The target is a gamma-glutamylcyclotransferase from Microbacterium, or possibly one domain of it. Its binding site combines helices, strands and loops, with exposed leucines and phenylalanines bordered by polar and charged groups.

Target sequence: MSTTADQLLFSYGALLGDDLRRLTFGRIIATEAAVLTGYTVDYVEVEDTRFGELTGLASHPMLRRTGNSHDKVVGELLLLTEQELDAADQFEMSLFRRGTVTLDSGREAWAYFSSR

The starting design is a helical minibinder of 76 residues: MTQEEAVSRMFEILRRLLAIAEASPRYSEEELREIERNLEELERVLRAFLSMEGPDRRALQNVFEGYNFVMRKLRR

The predicted pose of the binder on its target:
């Protein structure tokens, strides 16, 4: 597996903030702002937990393609190793699929959306 | 305790739990007790956080996402 940080991930919800990135990847990762047009963020229900009962939290963000030029998602780009991308897969749960998007800048990046 | 201190404490607990999950293919009785103690402490800190004036909802969502990740690792 490559140790080079050459995998670009567009983060729009779940991997925001240094605490989560440190937990998931074991390091603080510098980010760059990015915008994705033609998509919106939906929230899907996740498994009930004790934490969820206490807080009322029950959902996880998911990217959905709309094709509408007025729909924009603002997020951040993370430059990851292949191993870190595998950790992101585990963080986003096995029900989501990783695929590519073309950002407004013209750059391609990985993003997570429902397999459906 | 401030909101920031509570959030920091909850992530500290989550990192501790993750370290157990990553180091042990099977949990000893001692490790199971350590996991239980850390989960109990996490709940205590969470309850304290939720009782504060105007709890930071973004921070709470971040802890929730971290908790879910760590629990999946613990259950592997």
């Amino acid at each position: 597996m490559s140790t080079t940080a050459d995998q670009l991930l567009f983060s729009y919800g779940a991997l925001l903030g240094d605490d989560l990135r440190r937990l998931t990847f074991g390091r603080i990762i510098a980010t760059e702002a990015a915008v994705l047009t033609g998509y919106t963020v939906d929230y899907v229900e996740v498994e009930d937990t004790r934490f969820g009962e206490l807080t009322g939290l029950a959902s996880h963000p998911m990217l959905r393609r709309t094709g509408n030029s007025h729909d924009k998602v603002v997020g951040e780009l993370l430059l990851l190793t292949e191993q870190e991308l595998d950790a992101a897969d585990q963080f986003e749960m096995s029900l989501f699929r990783r695929g590519t998007v073309t950002l407004d800048s013209g750059r391609e990046a990985w993003a997570y959306f429902s397999s459906r | 305790m401030t909101q920031e201190e509570a959030v920091s404490r909850m992530f500290e607990i989550l990192r501790r739990l993750l370290a157990i999950a990553e180091a042990s293919p099977r949990y000893s009785e001692e490790e199971l007790r350590e996991i239980e103690r850390n989960l109990e402490e996490l709940e205590r800190v969470l309850r304290a956080f939720l009782s504060m004036e105007g709890p930071d909802r973004r921070a709470l969502q971040n802890v929730f996402e971290g908790y879910n990740f760590v629990m999946r690792k613990l259950r592997r």

All structures and binding effects here come from computer modelling, not experiment. Each round changes the reference, the best design so far. Residues belong to the binder unless labelled as the target's.

## Round 1: Arg57Phe

Under Arg57Phe, predicted affinity hardly moves. Arg57, on helix 3, only grazes target Thr55 and Leu57, and phenylalanine finds no lasting contact, so little seems to be at stake. The starting design remains the reference.

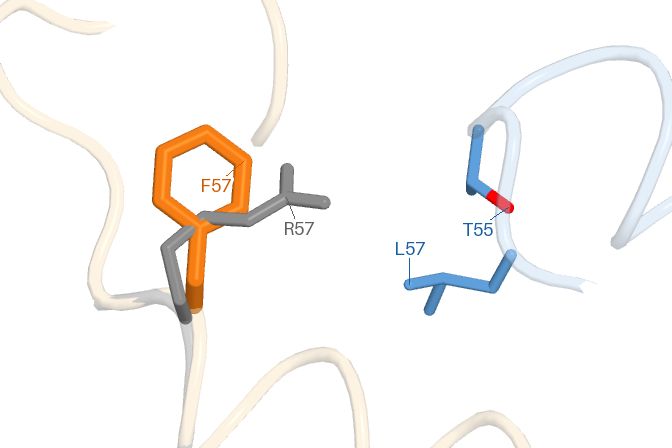
Arg57Phe near target Thr55 and Leu57, with the old side chain gray, the new one orange and target residues blue. Dashes in these pictures mark polar contacts in a single prediction; the text goes by what most predictions agree on, which may be fewer bonds.

## Round 2: Arg47Tyr + Lys73Pro

The Arg47Tyr + Lys73Pro variant is modelled to perform on par with the reference and is not kept. Arg47, on helix 2, lies near the like charge of target Arg50, while Lys73, on helix 3, hydrogen-bonds to target Gln90. Neither replacement holds a contact. Relief of repulsion may offset the lost bond, or both may matter little.

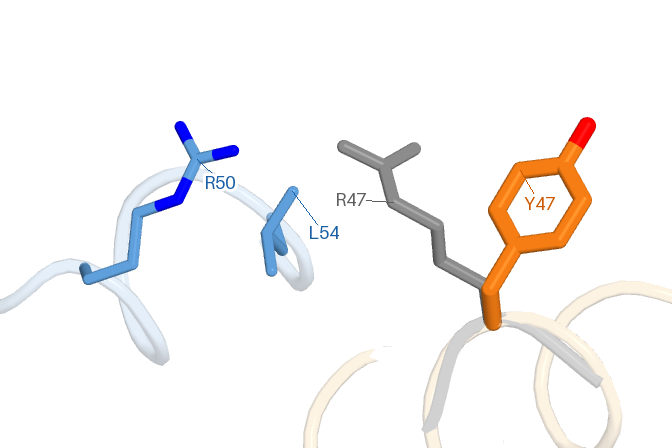
Arg47Tyr near target Arg50 and Leu54.

## Round 3: Phe11Tyr

Phe11Tyr leaves the design a weaker predicted binder. Either ring, on helix 1, rests against target Asp19, Leu20 and Leu23. Asn62 gains a hydrogen bond to the backbone of target Leu16, but Glu65 loses contact with target Leu20, and Phe69 with target Leu23. The added hydroxyl may unsettle this largely nonpolar patch.

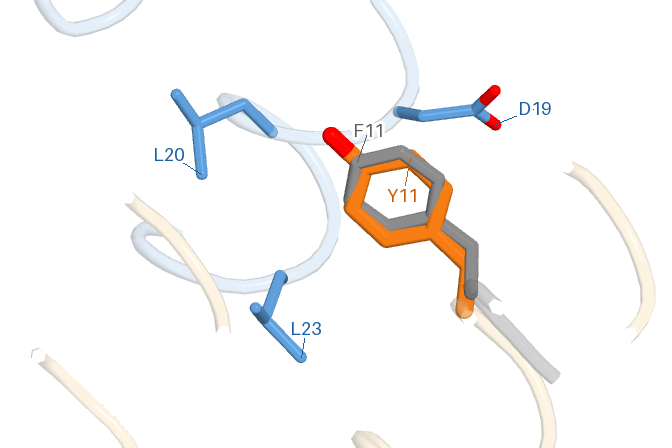
Phe11Tyr with target Asp19, Leu20 and Leu23.

## Round 4: Gln61Arg

Prediction places Gln61Arg above the reference, and the change is carried forward. Both residues hydrogen-bond from helix 3 to the backbone of target Ser59. Elsewhere, Arg15 gains contact with target Leu23, Glu65 shifts from target Leu20 to target Ala14, and Leu60 leaves target Phe51. The benefit may come from this resettling, since the local bond alone does not explain it.

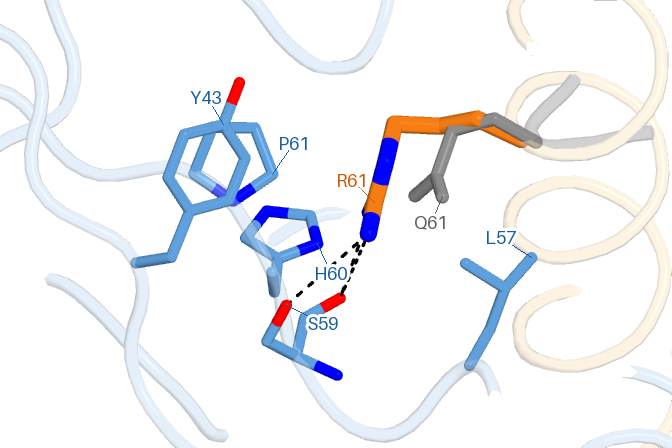
Gln61Arg with target Tyr43, Leu57, Ser59, His60 and Pro61.

## Round 5: Glu43Phe

The Glu43Phe variant is expected to bind about as well as the reference, which stays in place. Glu43, on helix 2, forms a salt bridge with target Arg50 and touches target Leu54. Phenylalanine lies against target Arg50, Phe51 and Leu54, while Leu50 reaches target Thr55 and Leu60 regains target Phe51. The added packing appears to balance the lost charge pair.

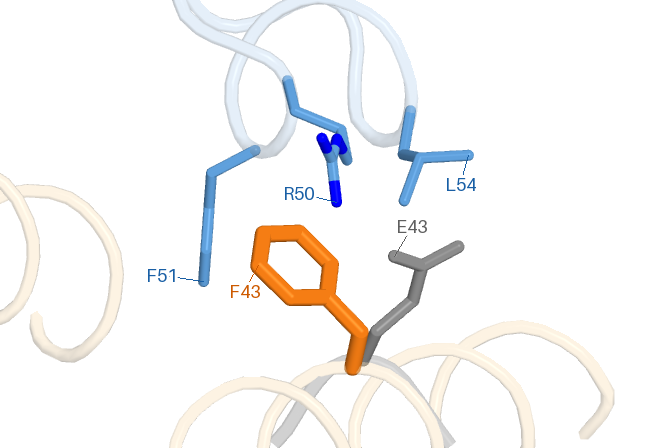
Glu43Phe with target Arg50, Phe51 and Leu54.

## Round 6: Gly66Pro + Tyr67Phe

Under Gly66Pro + Tyr67Phe, predicted affinity falls steeply. In the reference, Gly66 skims target Leu20 and Leu23, and Tyr67 rests on target Thr49 and Phe51. The variant cannot be placed reliably, so its contacts are unknown. Proline lacks the backbone hydrogen that helices use for bonding and could distort helix 3, but neither change is tested alone.

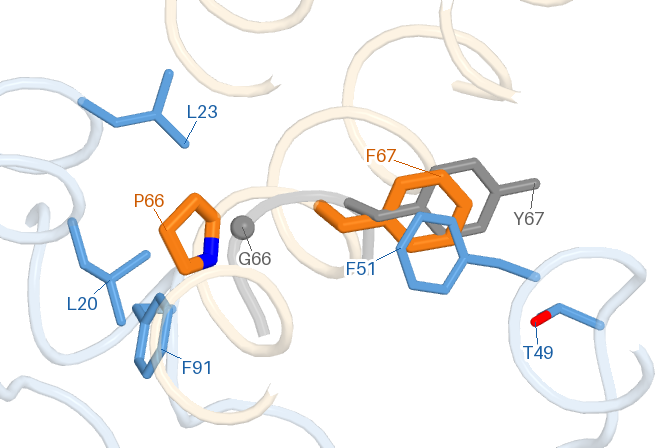
Gly66Pro + Tyr67Phe overlaid on the reference pose, with target Leu20, Leu23, Thr49, Phe51 and Phe91.

## Round 7: Phe64Leu

In the model, the Phe64Leu variant performs far worse than the reference. Phe64, on helix 3, sits among target Val46, Phe51 and Leu57, and leucine reaches only the latter two. Arg15 also loses target Leu23 and Glu65 loses target Ala14, while Asn62 and Glu65 meet target Leu20. This hydrophobic pocket seems to need the size and flat face of the ring.

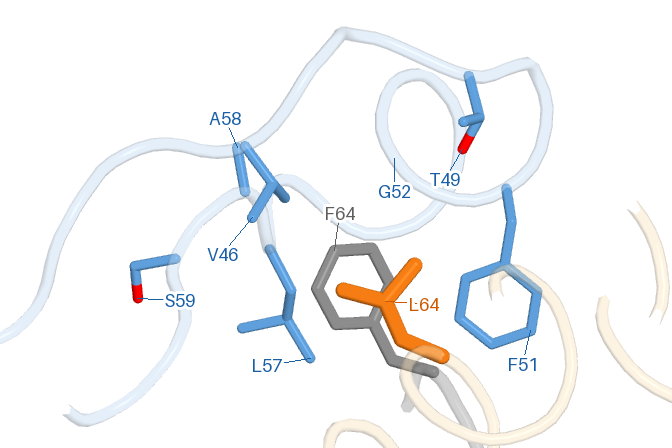
Phe64Leu among target residues including Val46, Phe51 and Leu57.

## Round 8: Arg72Tyr

Arg72Tyr leaves predicted binding weaker. Arg72, toward the end of helix 3, hydrogen-bonds to the backbone of target Phe91, whereas tyrosine leans on target Met93. Glu65 also slips from target Ala14 to target Leu20. Arginine's long, flexible donor suits a backbone carbonyl, and ring packing apparently does not replace that bond.

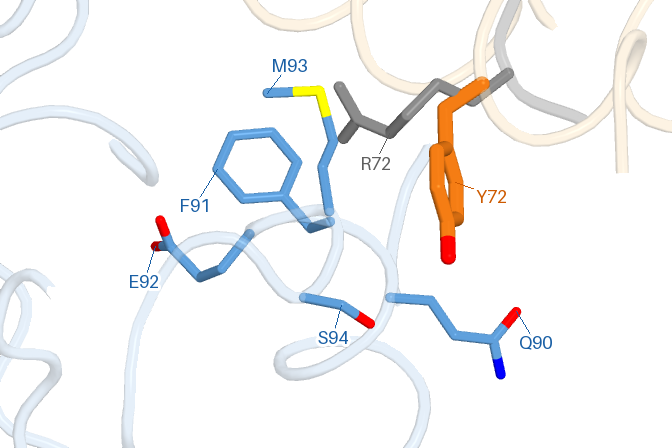
Arg72Tyr beside target Gln90 through Ser94.

## Round 9: Leu42Phe + Glu65Pro

Computation places Leu42Phe + Glu65Pro far below the reference. Position 42, on helix 2, goes from no stable contact to touching target Phe51. Glu65, on helix 3, contacts target Ala14, His60 and Phe91 and hydrogen-bonds to that histidine, while proline only rests against target Leu20 and Phe91.

Arg57 gains a bond to the backbone of target Thr55, but Arg61 loses its bond to target Ser59, and Arg15 and Tyr67 lose some packing. Lost hydrogen bonds and a strained helix are plausible causes, though the two changes cannot be separated.

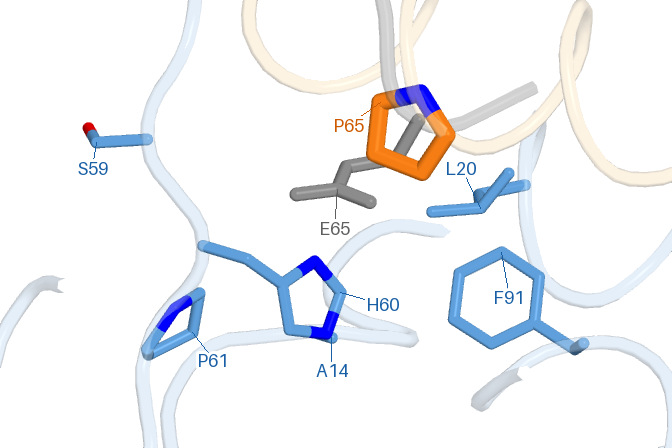
Glu65Pro with target residues including Ala14, Leu20, His60 and Phe91.

## Round 10: Phe11His

The Phe11His variant is expected to bind much more weakly than the reference. Histidine keeps contact with target Asp19 but loses target Leu20 and Leu23. Glu65 also loses packing against target His60, although Leu60 and Asn62 gain contacts. Together with the tyrosine result, this suggests that the leucine patch prefers a wholly nonpolar ring.

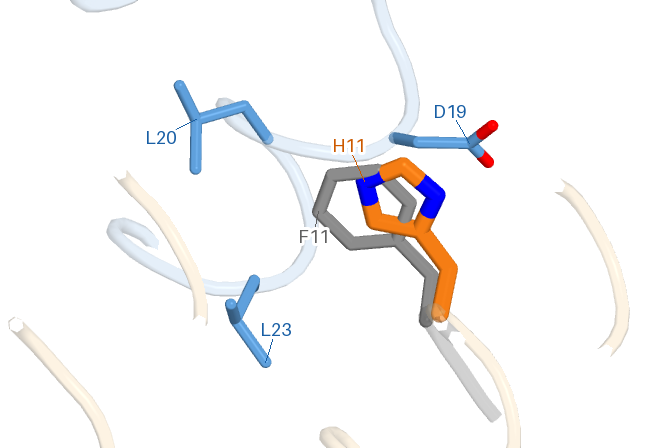
Phe11His with target Asp19, Leu20 and Leu23.

## Round 11: Glu65Ile

Under Glu65Ile, computed affinity drops sharply. Glutamate touches target Ala14 and Phe91 and hydrogen-bonds to target His60, but the variant has no dependable bound structure to compare. Neither isoleucine nor the earlier proline can make that side-chain bond, which suggests that this position needs a polar acceptor.

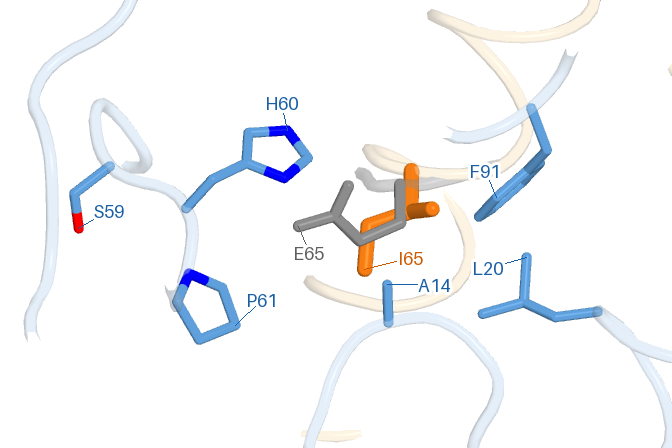
Glu65Ile with target residues including Ala14, His60 and Phe91.

## Round 12: Arg15Lys

The Arg15Lys variant is predicted to perform worse than the reference. Arg15, on helix 1, lies against target Leu23 despite the nearby positive charge of target Arg22. Lysine keeps the charge but only brushes the leucine, so arginine's reach and broad tip are probably what count.

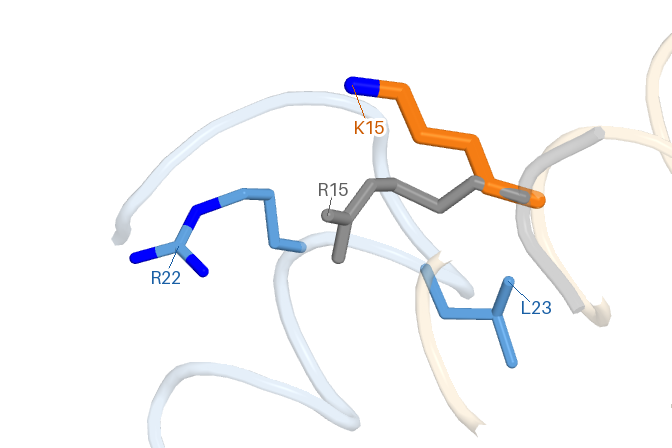
Arg15Lys beside target Arg22 and Leu23.

## Round 13: Arg61Met

Arg61Met leaves the design a much weaker predicted binder. The hydrogen bond to the backbone of target Ser59 gives way to nonpolar contact with target Leu57. Leu60 regains target Phe51, and Glu65 moves from target Ala14 to target Leu20. Glutamine and arginine both have side-chain donors and methionine has none, a likely reason for the loss.

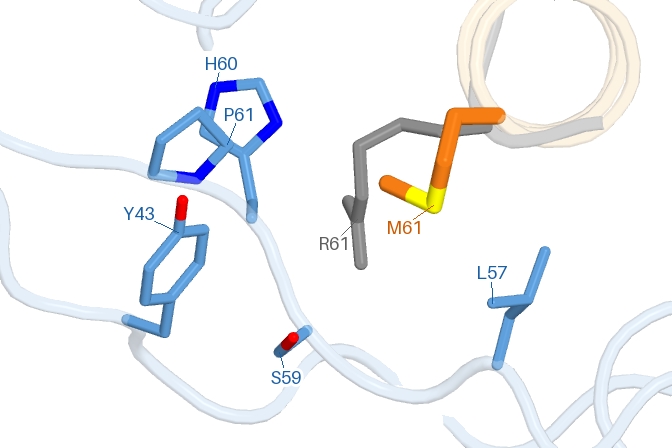
Arg61Met with target Tyr43, Leu57, Ser59, His60 and Pro61.

## Round 14: Glu43Phe + Arg58Gln

Modelling places Glu43Phe + Arg58Gln above the reference, and both changes join Gln61Arg. Phe43 again trades the salt bridge for packing against target Arg50, Phe51 and Leu54, with Leu50 meeting target Thr55 and Leu60 meeting target Phe51. On helix 3, Arg58 has no persistent contact, and glutamine just grazes target Leu16.

Glu43Phe alone is neutral against this same reference, so Arg58Gln appears to make the difference, by itself or in combination. Its faint contact does not explain why.

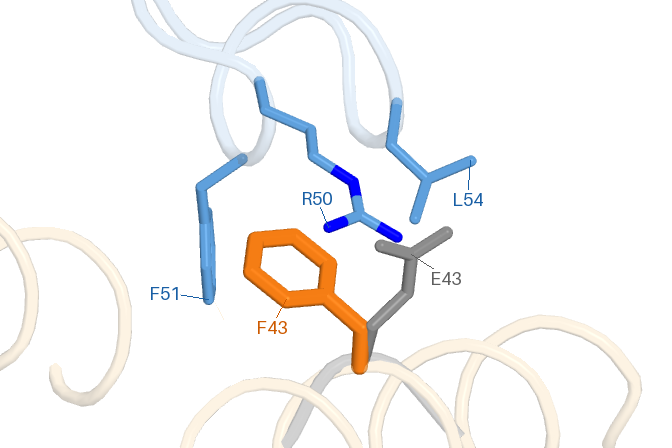
Glu43Phe, from the paired change, with target Arg50, Phe51 and Leu54.

## Round 15: Leu46Phe

The Leu46Phe variant is expected to show far weaker binding than the reference. Both side chains reach from helix 2 to target Phe51, Leu54 and Thr55. However, Leu50 loses target Thr55, Leu60 loses target Phe51 and Arg15 loses target Leu23, while Glu65 gains target Leu20. The larger ring probably wedges its neighbours away from the target.

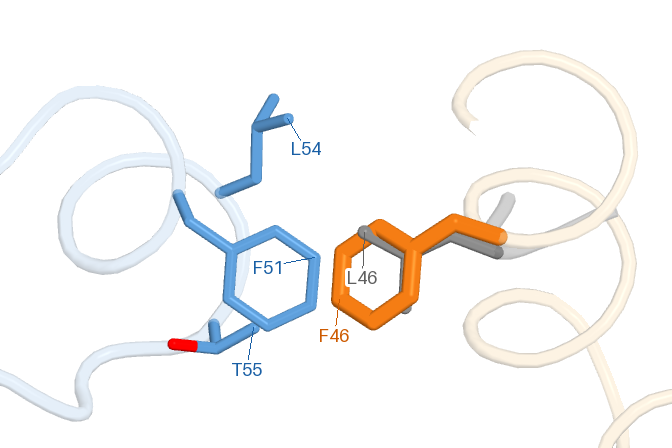
Leu46Phe with target Phe51, Leu54 and Thr55.

## Round 16: Arg47Trp + Leu60Tyr

Under Arg47Trp + Leu60Tyr, modelled affinity moves far downward. In the reference, Arg47 is near target Arg50, and Leu60, on helix 3, fits against target Phe51, Thr55 and Leu57. No trustworthy placement emerges for the variant. Tyrosine may crowd the leucine's site, but the tryptophan could also be responsible.

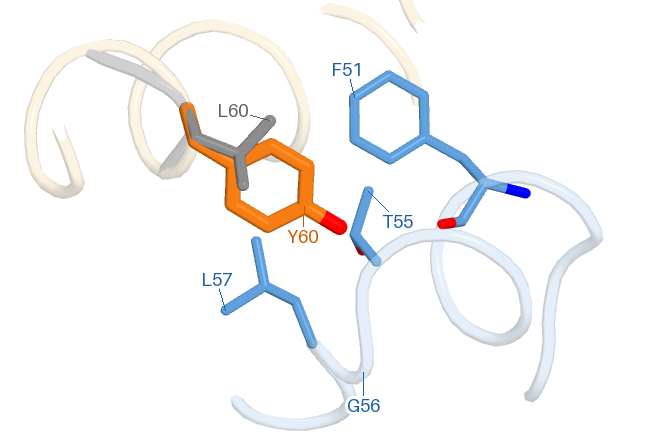
Leu60Tyr overlaid on the reference pose, with target Phe51, Thr55, Gly56 and Leu57.

## Round 17: Leu18Lys

The Leu18Lys variant is predicted to perform better than the reference and replaces it. Leu18, on helix 1, touches target Leu23. Lysine keeps that contact and adds a hydrogen bond to the same residue's backbone, though Leu50 loses contact with target Leu54. Its hydrocarbon stem plausibly does the leucine's job while its amino group supplies an anchor.

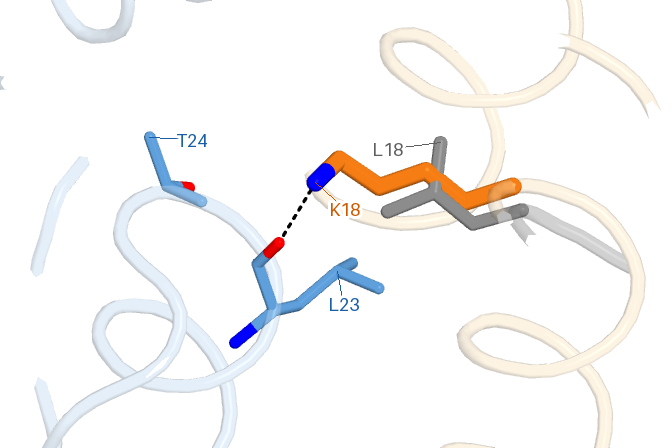
Leu18Lys beside target Leu23 and Thr24.

## The resulting design

The best design carries Leu18Lys + Glu43Phe + Arg58Gln + Gln61Arg. It is predicted to bind far better than the starting design, with a confidently modelled interface.

Final sequence: MTQEEAVSRMFEILRRLKAIAEASPRYSEEELREIERNLEELFRVLRAFLSMEGPDRQALRNVFEGYNFVMRKLRR

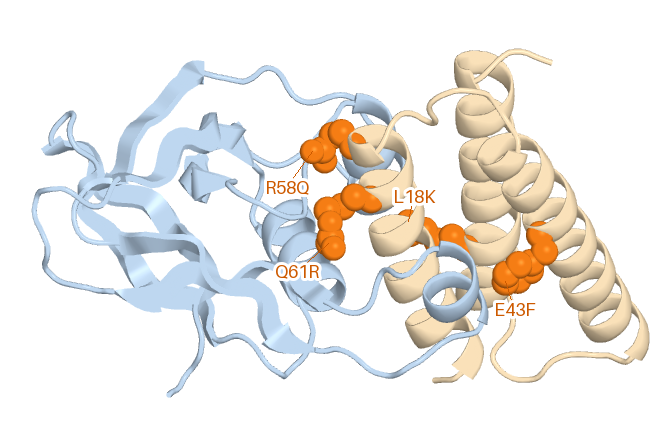
The final complex, with the target pale blue, the binder pale orange and side chains that differ from the start as orange spheres.

## What this target wants

The predictions favor closely fitted nonpolar side chains on two patches. Around target Leu20 and Leu23, Phe11 is joined by Leu14, Phe69, Val70 and the long side chain of Arg15. Around target Phe51, the fit calls for a ring at 64 and leucine's modest size at 46, accompanied by Leu60, Val63 and Tyr67. Position 43 accepts glutamate or phenylalanine, with a gain when phenylalanine is paired with Gln58.

They also favor specific hydrogen bonds: an acceptor, Glu65, for target His60, and long donors, Lys18, Arg61 and Arg72, for the target backbone at Leu23, Ser59 and Phe91 respectively.

They argue against polar rings at 11, lysine at 15, extra bulk at 46, a smaller side chain at 64, and trading the hydrogen bonds at 61, 65 or 72 for packing. Proline in the middle of helix 3 and a large ring at 60 also look unfavorable, although that evidence comes only from paired changes.